# Designing a minibinder for an HTH gntR-type domain-containing protein

The surface this binder covers is largely helical, with aromatic and aliphatic patches set among exposed arginines. It belongs to an HTH gntR-type domain-containing protein from Burkholderiales, and the binder is a 94-residue miniprotein with three helices.

Target sequence: MNTILPAHPFADALPDDTPPASEPAADDAVEPHARTLSEHAYHQLRQHIIEGHYPPGAKLRVEHLKNVYGVGAGTLREALTRLVSDALVVAEGQRGFRVTPMSVDDLEAITRLRIHIEVDALRESVRRGDDAWEHRVRQSFEMLSAWEQPVSIEHRTAWEACNRRFHEALISAAATPWTYLILRMLSQQSERYRRVCIGLGDSKRDVHAEHACLFEAAMRRADARAALALEDHIGTTLAVVRNAPPGTLPF

Starting binder: GILAMLAFLFDQLLDALDGNPDEEDLEMIQEFLIAAFALLKFAKELEDSDDDDDDDDKKKKKKKEFPEAFVEVMEAMDEIEMYIIIKALNNSDD

Computed backbone of the complex, before any changes:
């Protein structure tokens, strides 16, 4: 879990270079490459917002940012529009874009909604899940475990991806498309707050033990215990933020 | 390992597509496969690169590249899963 790809040409990183060099040169790569550029710009900008490189409320100027990411203004606006849909960016009409503000009240609302929706779906999944559900939960837990013993700042993005997948696997026997859509939006907001908690020195938290407790309760079909473990797990970020010393929050 | 993880992710995508992918679905699966093959190539290169004995910078670079390749696979999964979610919501409006 220790290597880096060049950030940009993943389509070009096919293991064996599409061999039939019938001069597939420019035409084949352009259209997929343009779409890939929009997706890469979105993911890069998203990550920079999550990490706080662009702080809450900061203006996002298209003419500046297109140069930072090396893309056209249209590609960047497409990425920003997608971030508006994620609620990570606010569109201000002709005045442009800014990073969505953060607050303790916002985190309280996010946390309450997550607990209500996710815990309910977890309990139903634990009661209804079949062997396929158990397999999804086990595999996602194993994948997540590889990135959290220990959790590192250098690999935080990989950890966050696996964390979300584990949470979604747990509820997958009861979740509907609306469940996933809403929880994905809330999860992106929660990720921003988790990054703040790391900056506050939340290093004594044993996140793997929390996930292991949740996993074991789910596999034993102990839905009430799993629900309690999940509620405590989700609520910890809010507790850390509420107890932060005055003046230590970047919002 | 890595191959088992990728097989698991691929099976999840096929299950979500209900076994009958249309042409648009197949394009998304192809994007996942491209990212997956890139990850396997870097994992194999890291494994085969036992040691350039005194080249710590080369090892450090390769170790940094694997997590980014893994993230690219996860981002490809996210894109396909969101596409599937939206498709399901549009179909339920019928």
């Amino acid at each position: 879990m220790n290597t880096i790809l060049p950030a940009h040409p993943f389509a070009d990183a096919l293991p064996d270079d599409t061999p039939p060099a019938s001069e597939p040169a420019a035409d084949d790569a352009v259209e997929p490459h343009a779409r890939t550029l929009s997706e890469h710009a979105y993911h890069q900008l998203r990550q920079h917002i999550i990490e706080g490189h662009y702080p809450p409320g900061a203006k996002l100027r298209v003419e500046h940012l297109k140069n930072v990411y090396g893309v056209g203004a249209g590609t960047l606006r497409e990425a920003l529009t997608r971030l508006v849909s994620d609620a990570l960016v606010v569109a201000e009409g002709q005045r442009g874009f800014r990073v969505t503000p953060m607050s303790v009240d916002d985190l309280e609302a996010i946390t309450r909604l997550r607990i209500h929706i996710e815990v309910d779906a977890l309990r139903e999944s634990v009661r209804r899940g079949d062997d396929a559900w158990e397999h999804r939960v086990r595999q996602s837990f194993e994948m997540l475990s590889a990135w959290e013993q220990p959790v590192s700042i250098e690999h935080r993005t990989a950890w966050e991806a696996c964390n979300r997948r584990f949470h979604e696997a747990l509820i997958s026997a009861a979740a509907t498309p609306w469940t996933y859509l809403i929880l994905r939006m809330l999860s992106q907001q929660s990720e921003r707050y988790r990054r703040v908690c790391i900056g506050l020195g939340d290093s004594k938290r044993d996140v793997h033990a929390e996930h292991a407790c949740l996993f074991e309760a789910a596999m034993r079909r102990a839905d009430a215990r799993a629900a309690l473990a999940l509620e405590d797990h989700i609520g910890t970020t809010l507790a850390v933020v509420r107890n932060a010393p005055p003046g230590t929050l970047p919002f | 390992g890595i191959l088992a993880m990728l097989a698991f992710l691929f099976d999840q995508l096929l299950d979500a597509l209900d076994g009958n992918p249309d042409e648009e679905d197949l394009e998304m699966i192809q994007e996942f496969l491209i990212a997956a093959f890139a990850l396997l190539k870097f994992a194999k290169e890291l494994e085969d690169s036992d040691d350039d004995d005194d080249d710590d910078d080369k090892k450090k670079k390769k170790k940094k590249e694997f997590p980014e390749a893994f993230v690219e696979v996860m981002e490809a999964m996210d894109e396909i899963e969101m596409y599937i979610i939206i498709k399901a919501l549009n179909n339920s409006d019928d």

At the outset, the binder's third helix supplies most of the interface, running from the target's W147 past R164 and R184 to P177. Its first helix lies against the target's H135, R136, Q139 and M143. All structures and outcomes here come from computational prediction, and none is measured. Each variant is made from the best design so far and compared with it, and mutations always refer to the binder.

## 1. E81->L

E81->L is predicted to be strongly damaging. The glutamate forms salt bridges with the target's R165 and R184, despite lying near the negative E168. With leucine, the binder can no longer be placed reliably. Leucine cannot pair with arginine, so the likely lesson is that this site needs its negative charge.

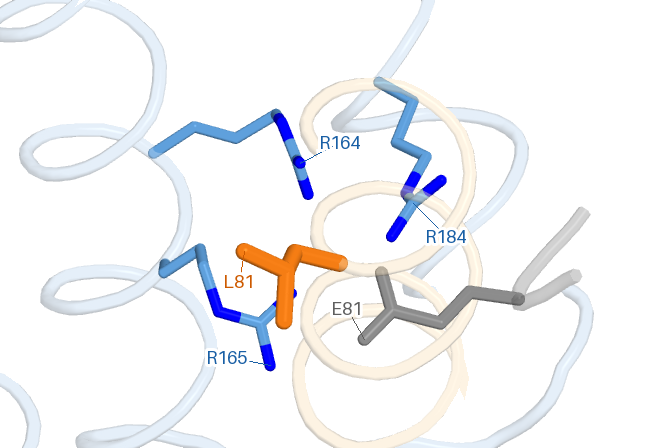
Binder mutation E81->L, overlaid on the earlier pose near R164, R165 and R184, with the old side chain gray, the new one orange and target residues blue. The close-ups each come from a single predicted structure, whose polar contacts are dashed; the description keeps to bonds found in a majority of the models.

## 2. F37->Y/E65->V/F70->Y

The combination F37->Y/E65->V/F70->Y is computed to be highly unfavorable, leaving the binding mode uncertain. Of these residues, only F70 consistently meets the target, nestling among M143, W147, A158 and C162. A tyrosine hydroxyl might be hard to bury in that nonpolar pocket, but the other mutations could also be responsible.

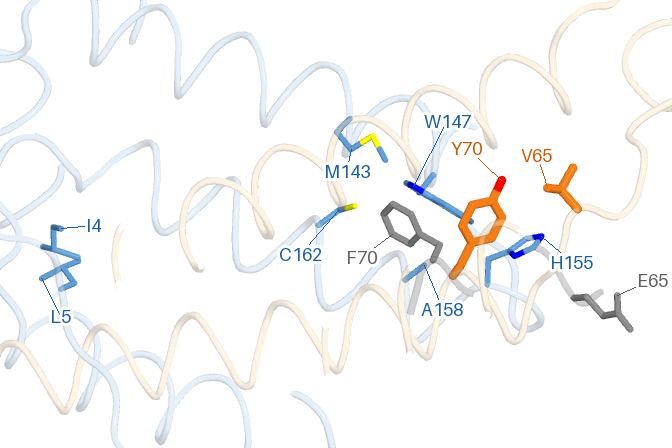
F70->Y and E65->V, with target residues including M143, W147, A158 and C162.

## 3. K62->A/E65->Q/E68->K

K62->A/E65->Q/E68->K is predicted to be severely damaging, and no dependable complex emerges. None of the original side chains has a lasting contact with the target, so the contacts do not explain the loss.

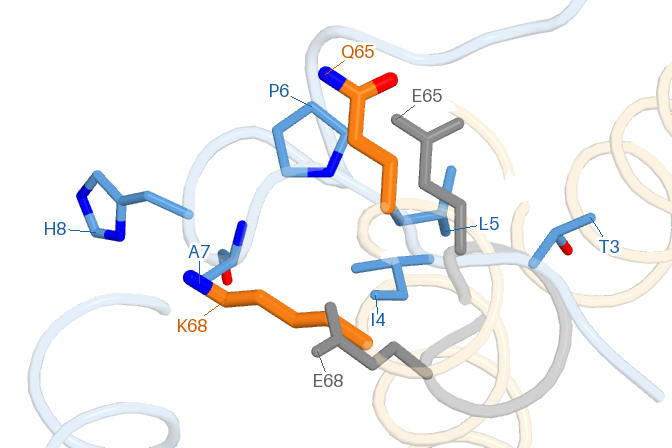
E65->Q and E68->K, overlaid on the earlier pose beside target residues T3 to H8.

## 4. I34->D/K63->R

The pair I34->D/K63->R is computed to be favorable. Neither position engages the target consistently, before or after. The binder does settle differently, and its E31 gains a hydrogen bond to the target's T36. The benefit may therefore be indirect, and it cannot be assigned to either mutation. Both are carried forward.

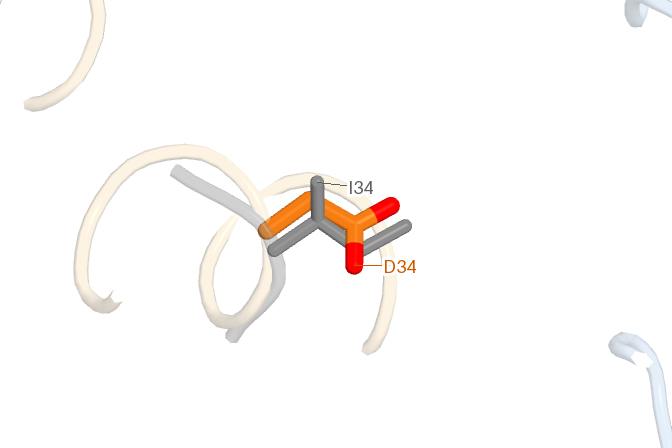
I34->D, with the old binder overlaid on the new pose and no target residue near enough to draw.

## 5. M5->L/F8->K/K87->I

Together, M5->L/F8->K/K87->I are predicted to be very damaging, with no trustworthy placement of the binder. Beforehand, M5 rests on the target's M143 and F8 lies against H135, R136 and Q139, while K87 has no regular partner. Lysine at position 8 removes a broad ring and could bring positive charge next to R136. That is a plausible cause, though it is not tested alone.

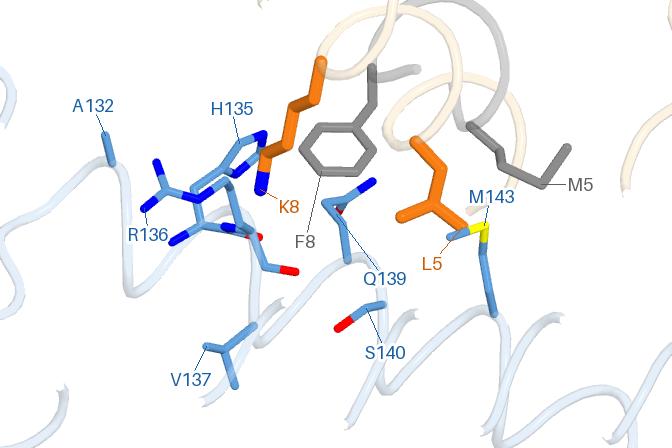
F8->K and M5->L, overlaid on the earlier pose near target residues including H135, R136, Q139 and M143.

## 6. K87->M/L89->F

K87->M/L89->F is computed to be strongly unfavorable. The binder's L89 sits against the target's P177 and W178, and the variant yields no credible arrangement in which to follow that contact. Phenylalanine may fit this spot poorly. However, K87 is also replaced here, as in the previous variant, so its loss may matter too.

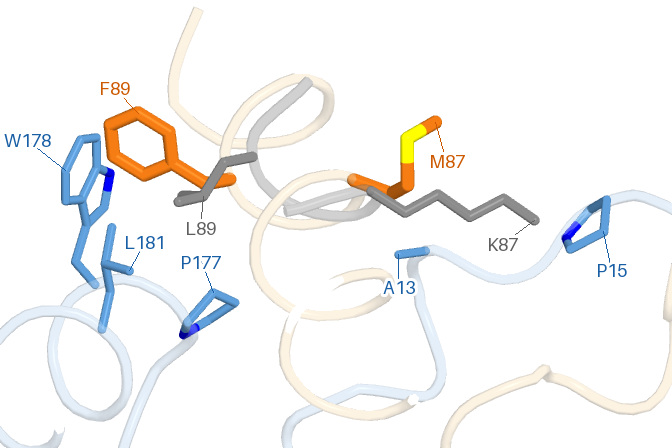
L89->F and K87->M, overlaid on the earlier pose near target residues including P177, W178 and L181.

## 7. E72->Q/L89->Q

For E72->Q/L89->Q, the effect is predicted to be heavily damaging. Glutamine 89 only grazes the target's P177 and leaves W178, while position 72 loses its faint contact with H40. As the binder moves, its D78 gains a salt bridge to R165, but its Q12 and E31 lose their hydrogen bonds. Both variants at position 89 are consistent with a preference for leucine's shape and nonpolar character, although neither isolates it.

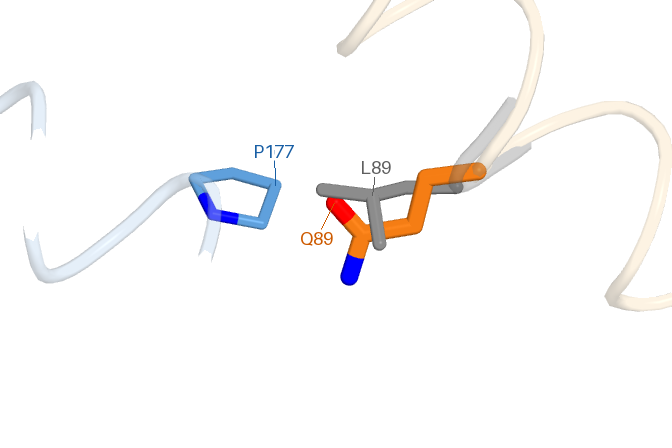
L89->Q beside the target's P177, with the old binder overlaid on the new pose.

## 8. Q12->E

Q12->E is predicted to be tolerated, with essentially no net change. Glutamine donates or accepts hydrogen bonds, and here it makes one with the target's R165. Glutamate instead leans against R136, and the binder's E31 lets go of the target's T36. An acid near arginines evidently does not guarantee a salt bridge. Q12 is retained.

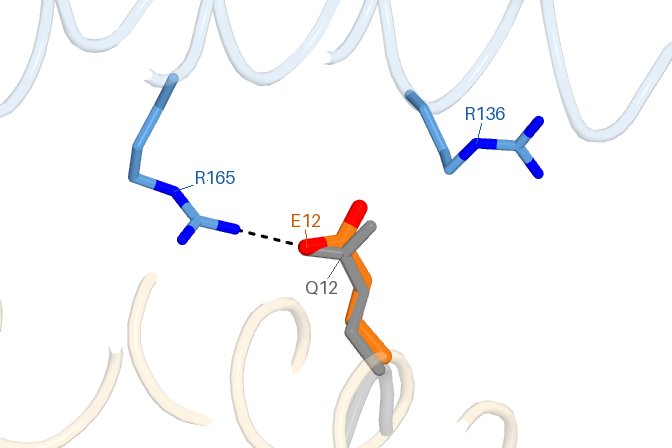
Q12->E with the target's R136 and R165.

## 9. E75->N

The effect of E75->N is computed to be neutral. The shorter, uncharged asparagine lies against the target's H43 as glutamate does, suggesting that this contact does not require a negative charge. The best design so far keeps E75.

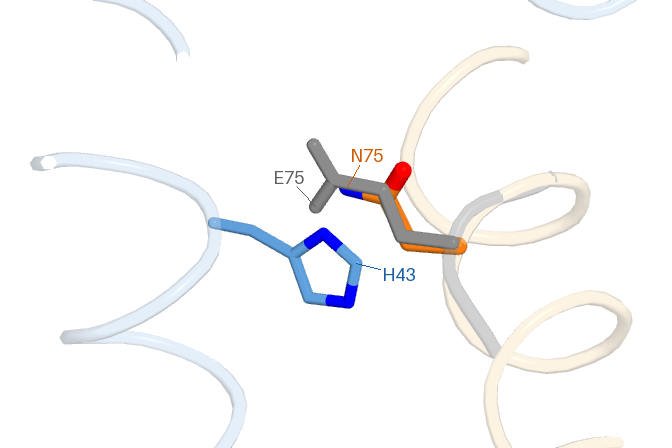
E75->N beside the target's H43, with the old binder overlaid on the new pose.

## 10. Q12->A/E24->D/F66->N

Q12->A/E24->D/F66->N is computed to be unfavorable. In the best design so far, Q12 hydrogen-bonds to the target's R165, E24 forms a salt bridge with R35, and F66 rests against W147. The smaller replacements keep none of these contacts, and the binder's M5 and F8 also lose packing. Its R63 and K64 find new contacts around the target's W147 and H155, apparently without making up the difference.

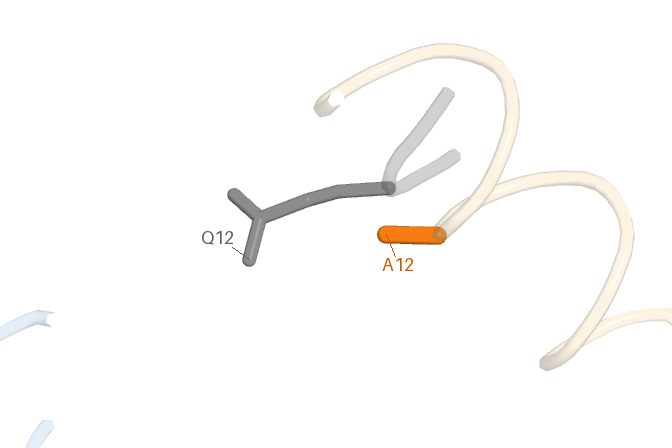
Q12->A, with the old binder overlaid on the new pose and no target residue within drawing range.

## 11. L17->K/E75->K

The double mutation L17->K/E75->K is predicted to be badly damaging, and the binder's position becomes unclear. E75 lies against the target's H43, whereas L17 has no persistent partner on the target. Since asparagine is accepted at position 75, losing the acid is unlikely to be the whole explanation. Lysine may be too long or too positive there, or replacing L17 may disturb the binder's own fold.

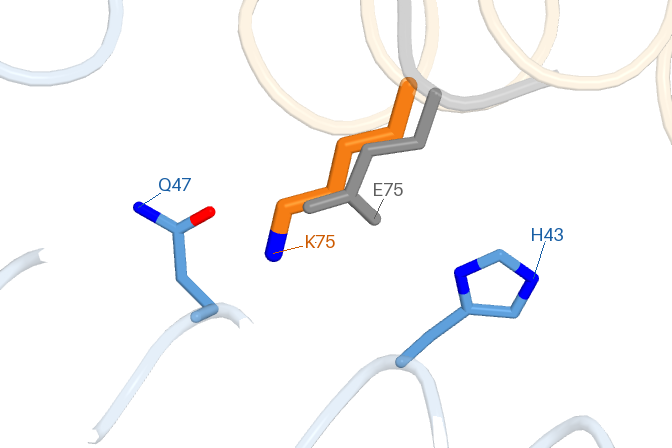
E75->K with the target's H43 and Q47.

## 12. E23->L/I85->T

E23->L/I85->T is computed to be unfavorable. Isoleucine 85 covers the target's P177, Y180 and the stem of R184. Threonine keeps P177 and meets L181, but gives up Y180 and R184, and the binder's F8 slips off H135 and R136. Position 23 stays clear of the target, so the smaller, more polar threonine is the likelier cause.

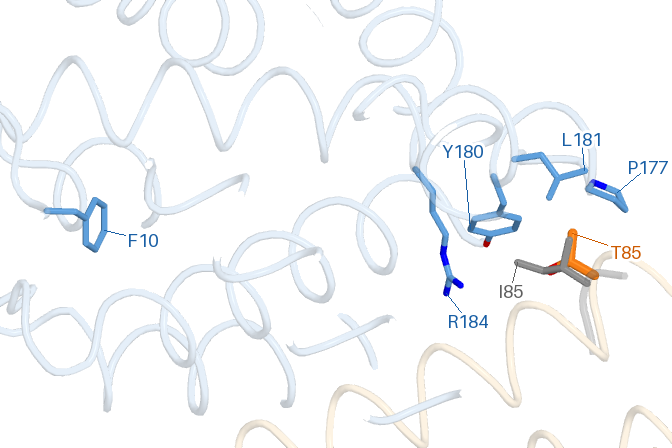
I85->T with target residues including P177, Y180, L181 and R184.

## 13. P67->T

On its own, P67->T is predicted to be advantageous. Threonine touches the same target residues as proline, W147 and H155, so no new partner explains the gain. Proline restricts the backbone and lacks an amide hydrogen, and replacing it may let the third helix seat itself better, in keeping with the altered pose. T67 joins the best design so far.

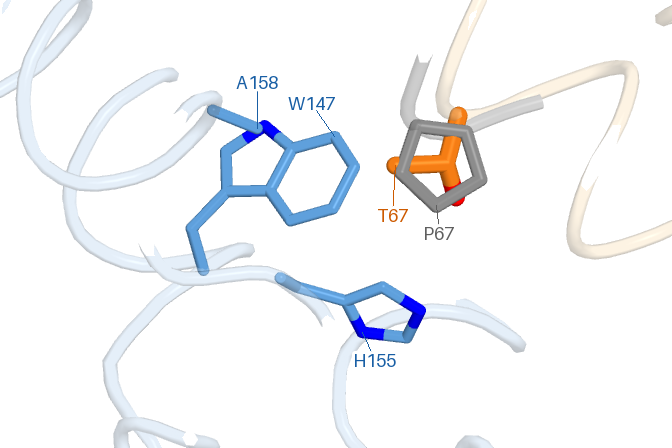
P67->T near the target's W147, H155 and A158, with the old binder overlaid on the new pose.

## 14. N90->Q

N90->Q is predicted to be tolerated. Neither amide side chain holds on to the target. The binder's E79 gains some packing against the target's H43, but with no clear overall benefit, and N90 stays.

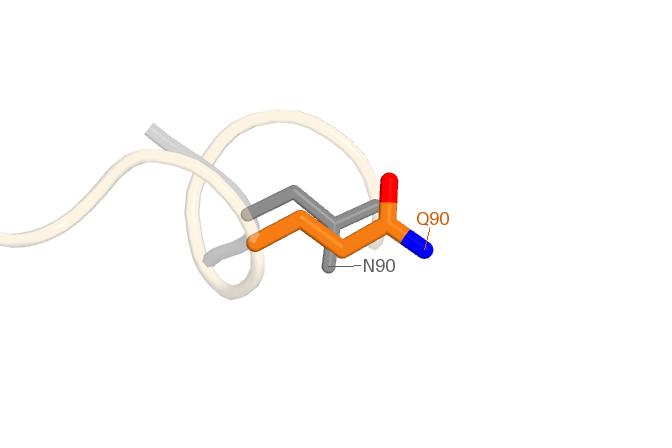
N90->Q, with no target residue close enough to appear.

## 15. L33->I

Swapping isomers with L33->I is computed to make no appreciable difference. Both side chains are nonpolar and similar in size, and neither maintains contact with the target in these models. The mutation is not carried forward.

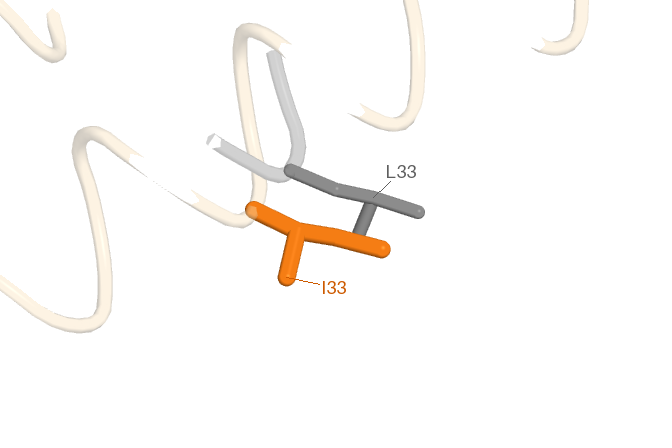
L33->I, with no target residue near enough to show.

## 16. E79->D

E79->D is predicted to be tolerated, leaving the design about level. Although shorter, aspartate preserves the salt bridge with the target's R82 and the hydrogen bond to H43, against which it now also rests. It remains near the negative E39. Either acid seems to serve, and E79 is kept at this step.

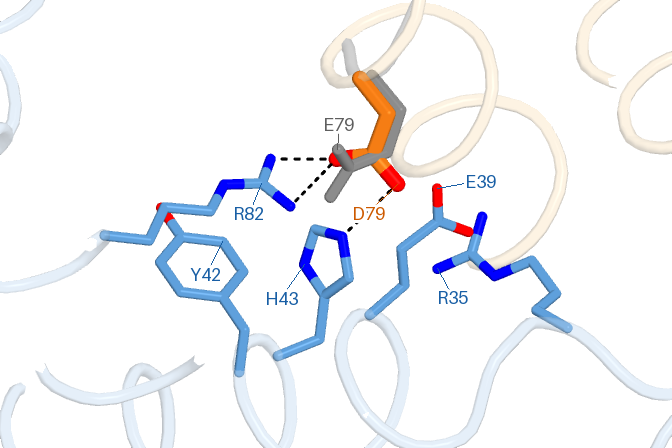
E79->D among the target's R35, E39, Y42, H43 and R82.

## 17. F10->Y/N20->E/E79->D

F10->Y/N20->E/E79->D is predicted to be advantageous. The binder's F10 has no stable contact with the target, but tyrosine hydrogen-bonds to the backbone of the target's P6 and lies against P9. Further along this interface, the binder's L6 now meets the target's F10, and its L26 and I29 meet the target's L5. D79 keeps the links to H43 and R82, while loop position 20 stays out of contact.

Because E79->D alone is neutral, the new contacts with the target's N-terminal segment are the most plausible source of the gain, though tyrosine is not tested separately. All three mutations are kept.

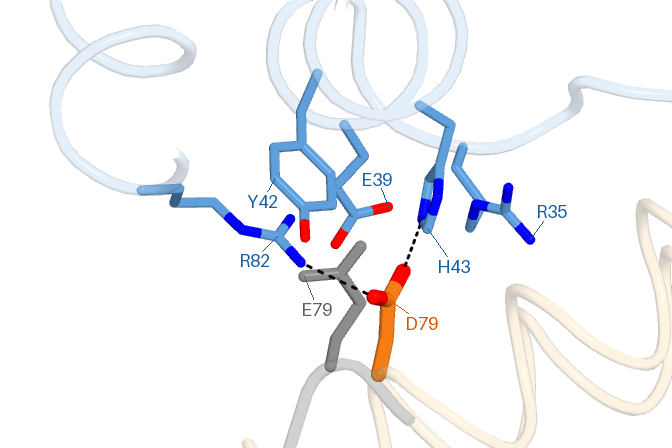
E79->D in this variant, with the target's R35, E39, Y42, H43 and R82.

## What this target wants from a binder

The best design overall carries F10->Y/N20->E/I34->D/K63->R/P67->T/E79->D. It is computed to be far more favorable than the start, and its interface is predicted with confidence.

Final binder: GILAMLAFLYDQLLDALDGEPDEEDLEMIQEFLDAAFALLKFAKELEDSDDDDDDDDKKKKKRKEFTEAFVEVMEAMDDIEMYIIIKALNNSDD

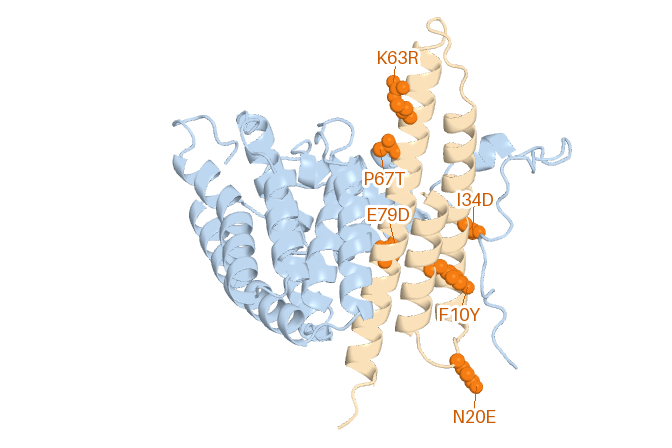
The final complex, with the target pale blue, the binder pale orange and side chains that differ from the start as orange spheres.

The predictions favor a third helix that combines nonpolar packing with well-placed acids. The binder's F70 fills the pocket by the target's M143 and W147, with F66 alongside, and threonine is preferred to proline at 67. Its M82, I85 and L89 cover the patch from P177 to R184. E81 pairs with the target's R165 and R184, D78 with R164, and either acid at 79 with R82 and H43.

On the first helix, the models favor keeping M5 and F8 against the target's M143 and R136. They also support tyrosine at 10 which, together with nonpolar residues of the first two helices, holds the target's segment from L5 to F10.

The clearest change to avoid is replacing the binder's E81 with a nonpolar residue. Evidence from combined mutations also argues, less firmly, against lysine at 8 or 75, tyrosine at 70, polar residues at 85 or 89, and phenylalanine at 89. Conservative swaps at 12, 33, 75 and 90 are predicted to change little, but positions away from the interface are not automatically safe to mutate.